# A minibinder on the edge of a cupin domain

The starting design was a 93-residue minibinder directed against a cupin domain from Brevibacterium.

Target sequence: MSTESTGAETSRAVGGFGGAGSGAGDTGAGSGAGDTGATGEVQLDNGIFRVTRWTIEPGGVIPMHRHEHEYVVVPMVTDTMHVRNSDGTELTAELQAGVSYTRPAGSEHEASNPDGEDAVIFVEVERL

Starting design: QSISFRLTPEQMYLYFELERIFLEIRRALEEGDEELAEEYVDLFLELIRKAGDNRERAKLFALAILKRGEQYAEDEEIREFYELALEAVEEVQ

Predicted complex (target, then binder):
Amino acid sequence: MSTESTGAETSRAVGGFGGAGSGAGDTGAGSGAGDTGATGEVQLDNGIFRVTRWTIEPGGVIPMHRHEHEYVVVPMVTDTMHVRNSDGTELTAELQAGVSYTRPAGSEHEASNPDGEDAVIFVEVERL
Amino acid sequence: QSISFRLTPEQMYLYFELERIFLEIRRALEEGDEELAEEYVDLFLELIRKAGDNRERAKLFALAILKRGEQYAEDEEIREFYELALEAVEEVQ
Repeated sequence: MSTESTGAETSRAVGGFGGAGSGAGDTGAGSGAGDTGATGEVQLDNGIFRVTRWTIEPGGVIPMHRHEHEYVVVPMVTDTMHVRNSDGTELTAELQAGVSYTRPAGSEHEASNPDGEDAVIFVEVERL
Repeated sequence: QSISFRLTPEQMYLYFELERIFLEIRRALEEGDEELAEEYVDLFLELIRKAGDNRERAKLFALAILKRGEQYAEDEEIREFYELALEAVEEVQ
């Protein structure tokens, strides 16, 4: 079920998805890779908050990952994003630019842009 | 079997808040703290009751979320807890 990100040159200096950080062996939480179509860029991490901007190109996916911290999602565009939870529930989220929502620690899912013509872009703010 | 929802921003708030509370219910049950789990069920139901025009959608979200808890419960006492919680959701006016 999970799709792994492999290293892409755009994000190799940063360590992960927002909310990623399940224990040792958390390889699905890495920053974006070229063959997934999603890139995560950590904008800051001060030990209290970690802020990551995610970009999911058309057809791209942030592979299945578990969130260890509660976080806020701030959409940067108005578009739809598909989310598939590890329990099989599928969500189509109607993102609106600037309209934030939260997501709980402990959830596990993948996020994708399967039908889009444009990149889906959002910022994740984790409370560490 | 899979369940699919299309979520407006307000419905995303409802779904993810119900999910957050569910994770607390599950954790309380795993720790054997049924009283705490019942308190979280009360918050679950209150969120549904306050959903306004989205109340019926919130009930659908809640049913889907709790059925997964019931489905993966390995302990009969925990499964019975979820069965009672499902009944309570169905009865929300």

The binder's first strand lay alongside a target strand, with Ile3, Phe5 and Leu7 making backbone hydrogen bonds to the target's Glu90, Thr92 and Glu94. Binder Arg6 added a salt bridge to Glu94. From the first helix, Met12, Tyr15 and Phe16 covered a patch around target Leu91 and Tyr101, while Arg20 and Leu23 rested on target Pro104. Arg68, in the third helix, reached target Asp87.

All structures and effects described here were computed rather than measured. Each step altered the working design, meaning the best binder up to that point.

## 1. Leu7Ile + Leu23Phe

In comparison to the working design, the binder carrying Leu7Ile + Leu23Phe showed a large loss of predicted affinity. Ile7 kept the leucine's backbone bonds and its contact with target Leu91. Phe23 extended beyond target Pro104 to Ala105, Gly106 and Ser107. This broader footprint did not explain the loss, and the step could not separate the two changes.

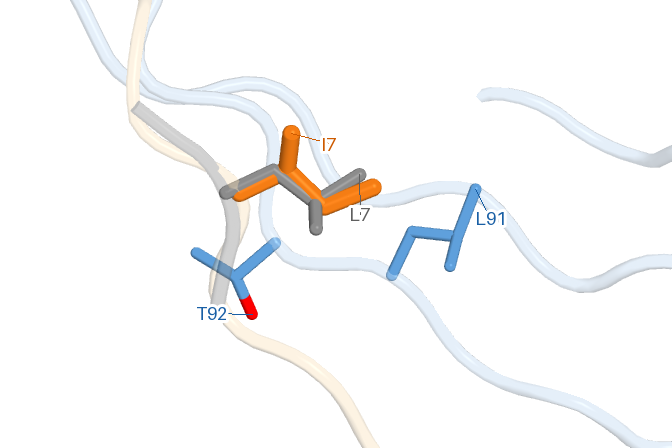
Leu7Ile near target Leu91 and Thr92, with the old side chain in gray, the new one in orange and target residues in blue. These views use one predicted model apiece and draw its polar contacts as dashes; a bond that most other predictions lack is treated as absent in the text.

## 2. Tyr15Phe

Introducing Tyr15Phe into the binder sharply lowered its predicted affinity. Tyr15 had leaned on target Leu91, whereas Phe15 made no lasting contact, although binder Phe61 now touched target Thr89. The two rings differ only by a hydroxyl, which may have helped hold the tyrosine in place.

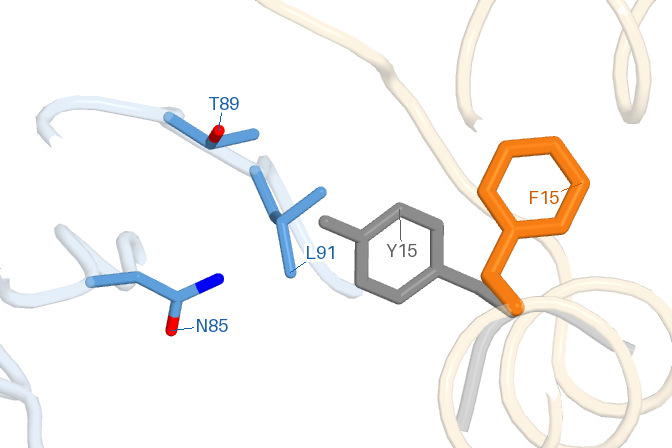
Tyr15Phe with target Asn85, Thr89 and Leu91.

## 3. Leu7Ile

Within the binder, the Leu7Ile change greatly decreased predicted affinity, so it was sufficient to account for step 1. Position 7 retained its contacts, but binder Met12 lost touch with target Leu95 and binder Pro9 settled against target Glu94. Isoleucine branches closer to the backbone than leucine, and that shape may have disturbed the packing between strand and helix.

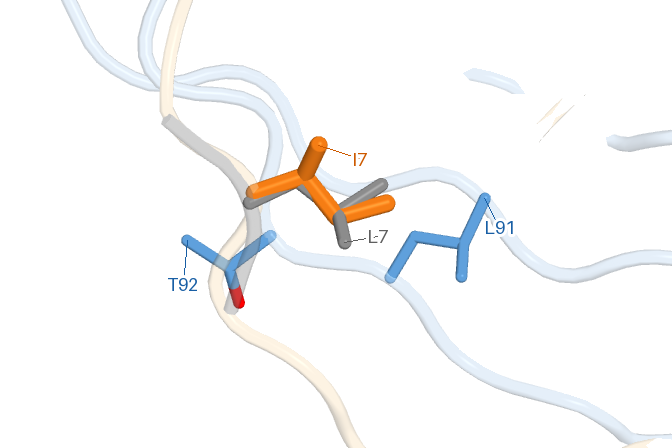
Leu7Ile beside target Leu91 and Thr92.

## 4. Pro9Glu + Arg68His + Tyr72Trp

Compared with the working design, the binder carrying Pro9Glu + Arg68His + Tyr72Trp lost much of its predicted affinity and could not be placed reliably on the target. Arg68 had hydrogen-bonded to the backbone of target Asp87, while Pro9 and Tyr72 had only grazed the surface. Histidine's shorter reach, or a new negative charge near target Glu94, could have contributed.

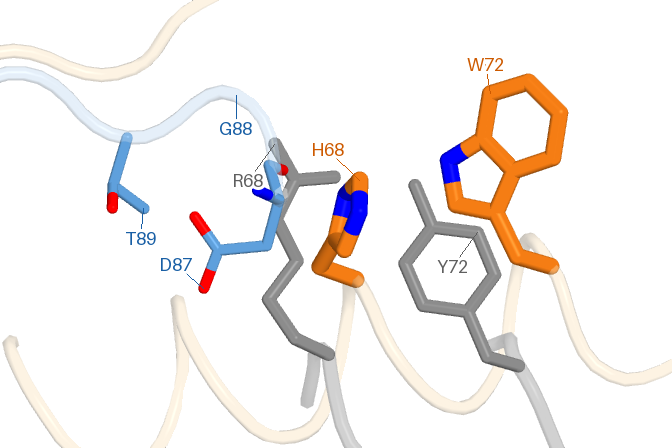
Arg68His and Tyr72Trp near target Asp87, Gly88 and Thr89.

## 5. Ser4Ala + Phe5Tyr + Arg20Gln

Introducing Ser4Ala + Phe5Tyr + Arg20Gln lowered predicted affinity severely and left the binding position uncertain. Ser4 had been marginal, but Phe5 had lain against target Leu91 and Arg20 against target Pro104. With both ends of the site altered, no single cause could be assigned.

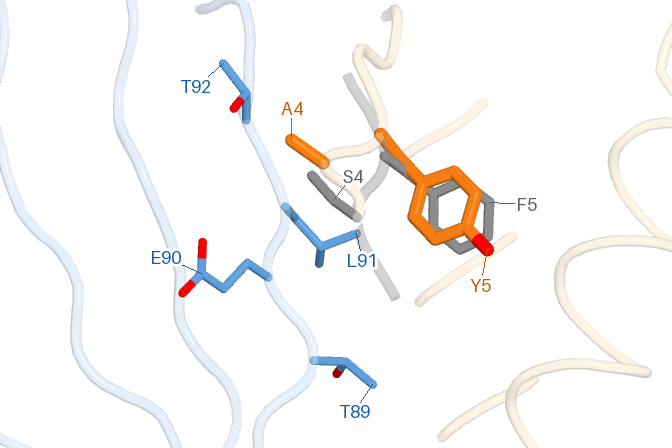
Phe5Tyr and Ser4Ala along target Thr89, Glu90, Leu91 and Thr92.

## 6. Ala64Asn

Within the binder, the Ala64Asn change increased predicted affinity and was carried forward. Ala64, in the third helix, had made no persistent contact. The longer, polar asparagine hydrogen-bonded to target Thr89, and binder Glu19 gained a bond to target Asn85. The amide seemed well matched to a threonine, whose hydroxyl can both donate and accept hydrogen bonds.

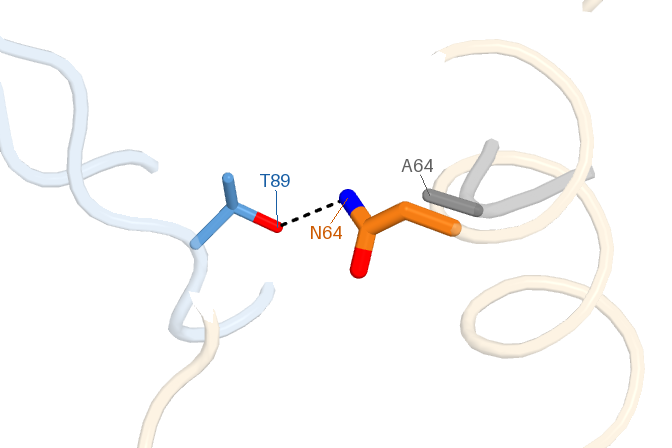
Ala64Asn opposite target Thr89.

## 7. Glu17Gly

Relative to the new working design, the binder carrying Glu17Gly showed a large drop in predicted affinity. Glu17 had only brushed target Thr102; glycine lost that contact, and the bond from binder Glu19 to target Asn85 disappeared too. Glycine favors helices poorly, so it may have loosened the helix that presented much of the interface.

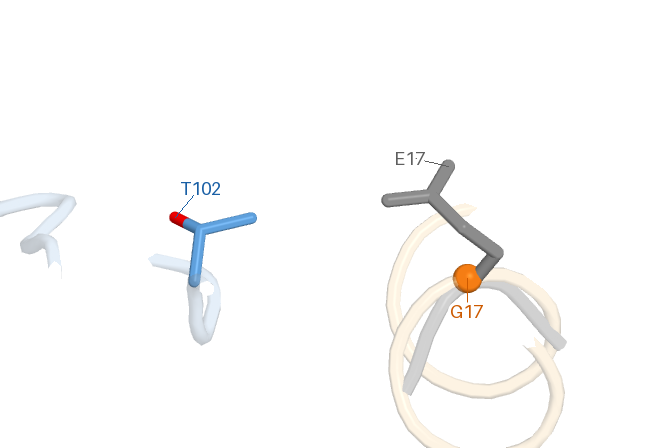
Glu17Gly near target Thr102.

## 8. Phe5Tyr + Pro9Met

Introducing Phe5Tyr + Pro9Met markedly lowered predicted affinity. Tyr5 preserved the phenylalanine's contacts, and Met9 spread over target Leu95, Gln96, Val99 and Tyr101, much farther than proline had. However, binder Asn64 lost its bond to target Thr89. Crowding by the added hydroxyl and loss of proline's rigidity were both possible causes.

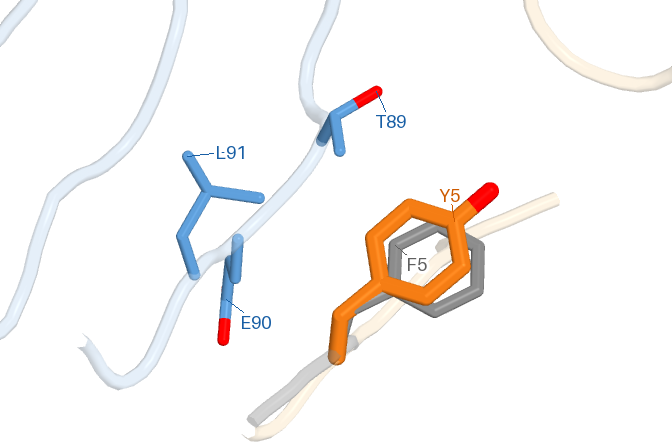
Phe5Tyr beside target Thr89, Glu90 and Leu91.

## 9. Phe16Ala + Arg20Glu

Within the binder, Phe16Ala + Arg20Glu greatly decreased predicted affinity, and no dependable complex emerged. Phe16 had spanned target Leu91, Tyr101 and Arg103. Arg20, in this working design, had formed a salt bridge to target Glu70 and a hydrogen bond to Thr102. Either removing the ring or reversing the charge could have been responsible.

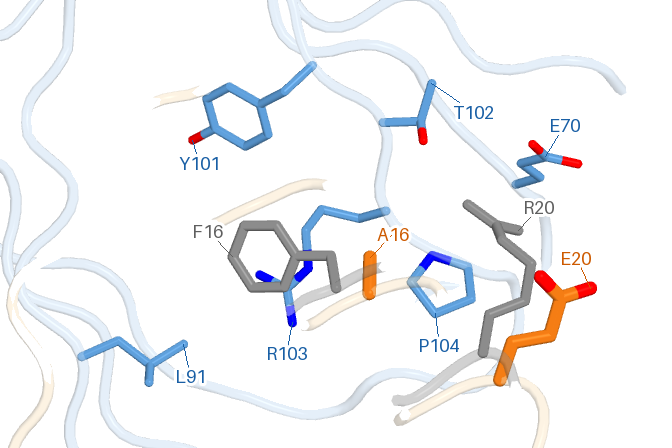
Phe16Ala and Arg20Glu with target Glu70, Leu91, Tyr101, Thr102, Arg103 and Pro104.

## 10. Met12Ser

In comparison to the working design, the binder carrying Met12Ser showed a steep loss of predicted affinity, with no well-defined placement. Methionine had nestled among target Ala93, Leu95 and Tyr101. Short, polar serine presumably left this hydrophobic patch unfilled.

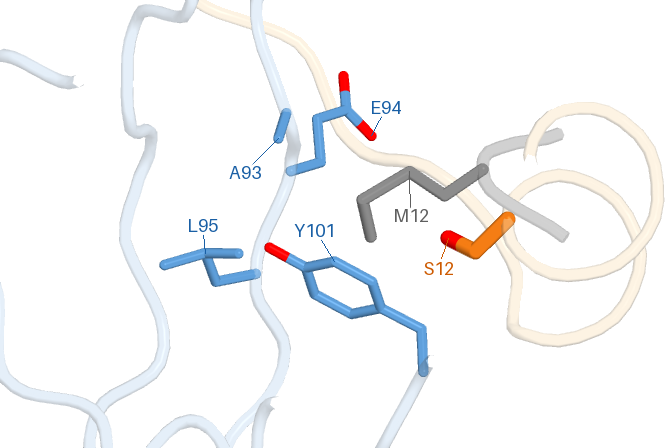
Met12Ser, overlaid on the working design's pose, with target Ala93, Glu94, Leu95 and Tyr101.

## 11. Ile3Val + Glu30Ala + Val41Phe

Introducing Ile3Val + Glu30Ala + Val41Phe lowered predicted affinity, though less than the earlier losses. Val3 kept the backbone bond to target Glu90, and positions 30 and 41 had no regular target contact before or after. Binder Glu19 lost its bond to target Asn85, perhaps through altered packing within the binder, but the contacts identified no culprit.

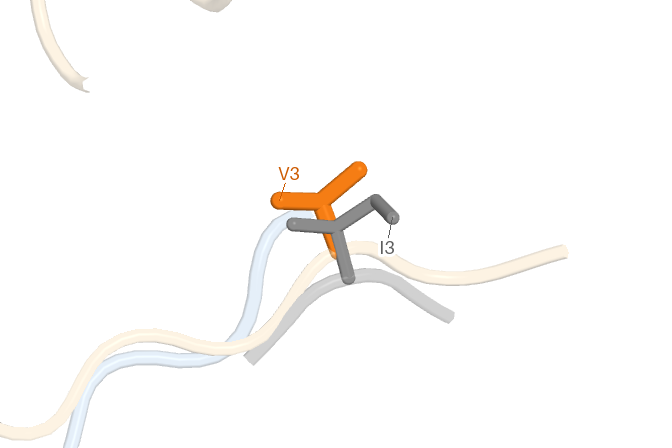
Ile3Val, with no target residue close enough to be drawn.

## 12. Arg20Gln

Within the binder, the Arg20Gln change sharply decreased predicted affinity and left the pose unresolved. Glutamine can hydrogen-bond, but it lacks the charge that had paired with target Glu70 and offers less length to lay against Pro104. The position appeared to need arginine's charge, reach or both, which may also have explained steps 5 and 9.

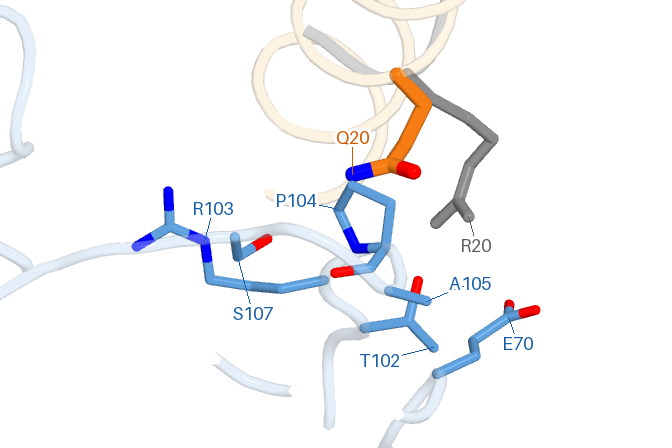
Arg20Gln, overlaid on the working design's pose, with target Glu70, Thr102, Arg103, Pro104, Ala105 and Ser107.

## 13. Glu17Gly + Arg68Leu

Against the working design, the binder carrying Glu17Gly + Arg68Leu showed a large predicted loss of affinity. Leu68 still touched target Asp87, but its hydrocarbon side chain could not replace arginine's hydrogen bond. The binder shifted, and its Glu19 again lost target Asn85. Because Glu17Gly alone had been costly, leucine's share remained unknown.

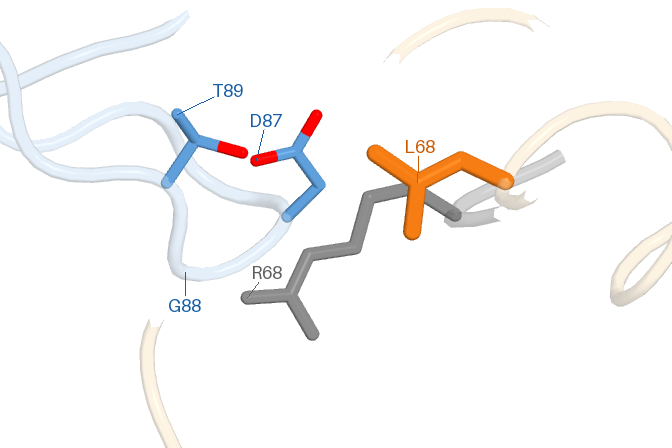
Arg68Leu near target Asp87, Gly88 and Thr89.

## 14. Leu7His

Introducing Leu7His drastically lowered predicted affinity, and the binder found no convincing position. Leucine had met target Leu91 while its backbone paired with Thr92 and Glu94. Since both polar histidine and nonpolar isoleucine fared badly, the site seemed to select for leucine's shape, beyond hydrophobicity alone.

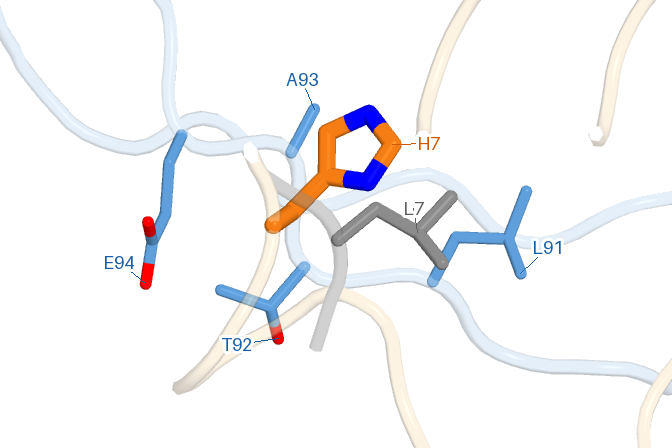
Leu7His, overlaid on the working design's pose, with target Leu91, Thr92, Ala93 and Glu94.

## 15. Thr8Asn + Leu23Phe

Within the binder, Thr8Asn + Leu23Phe increased predicted affinity, and both changes were kept. Asn8, like threonine, scarcely met target Glu94. Phe23 added target Gly106 and Ser107 to the Pro104 contact. A flat ring suits a surface of proline and small residues, although its contribution was not isolated. In step 1, any benefit had probably been masked by Leu7Ile.

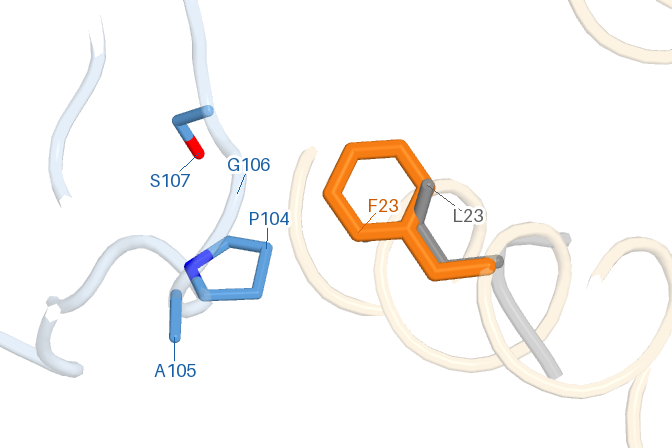
Leu23Phe with target Pro104, Ala105, Gly106 and Ser107.

## 16. Ser2Pro + Ile3Val + Arg68Asn

In comparison to the working design, the binder carrying Ser2Pro + Ile3Val + Arg68Asn showed a gain in predicted affinity, and all three changes were retained. Pro2 and Val3 preserved their predecessors' contacts with target Glu90. Where Arg68 had bonded to the backbone of target Asp87, Asn68 bonded to both Asp87 and Thr89. Binder Phe23 also reached target Ala105. The compact amide offered a plausible explanation, but the credit belonged to the set.

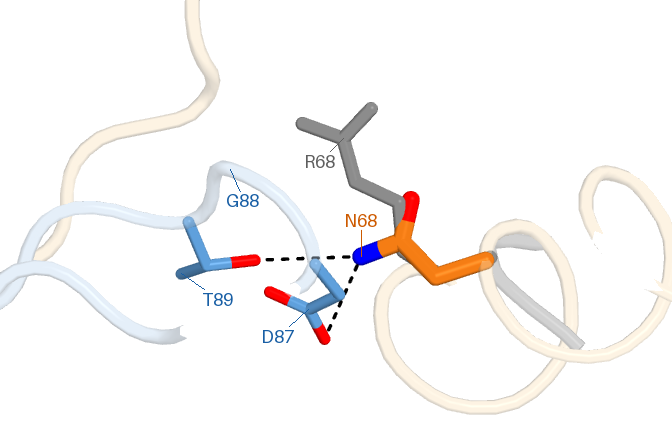
Arg68Asn with target Asp87, Gly88 and Thr89.

## The final design and the target's preferences

The best design came from step 16 and carried Ser2Pro + Ile3Val + Thr8Asn + Leu23Phe + Ala64Asn + Arg68Asn. Its interface was modelled with confidence, and its predicted affinity far exceeded that of the start.

Final design: QPVSFRLNPEQMYLYFELERIFFEIRRALEEGDEELAEEYVDLFLELIRKAGDNRERAKLFALNILKNGEQYAEDEEIREFYELALEAVEEVQ

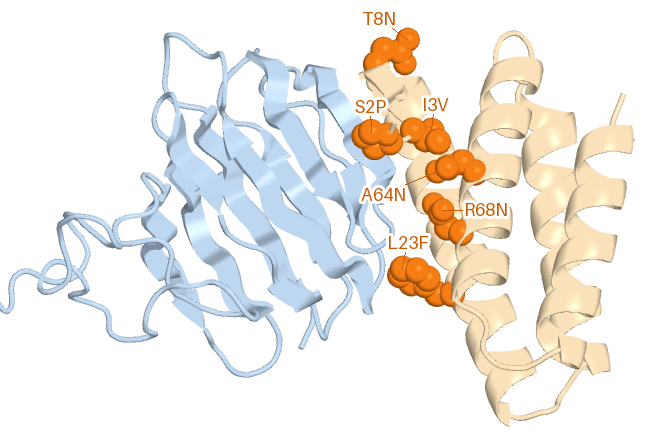
The final complex, with the target in pale blue, the binder in pale orange and side chains that differ from the start as orange spheres.

The predictions favored a binder strand paired with target Glu90, Thr92 and Glu94, backed by closely fitted side chains over target Leu91 and Tyr101. That meant leucine at binder position 7, methionine at 12 and tyrosine at 15, with phenylalanines at 5 and 16, though those two were never varied alone. Arginine was preferred at 20, even though the final model retained only its contact with target Pro104.

At the margins, the predictions favored asparagine at 64 facing target Thr89 and, as parts of combined changes, asparagine at 68 beside target Asp87 and phenylalanine at 23 over the Pro104 loop. They argued against glycine at 17, a small polar residue at 12, loss of the charge at 20, and even conservative replacements at 7 and 15.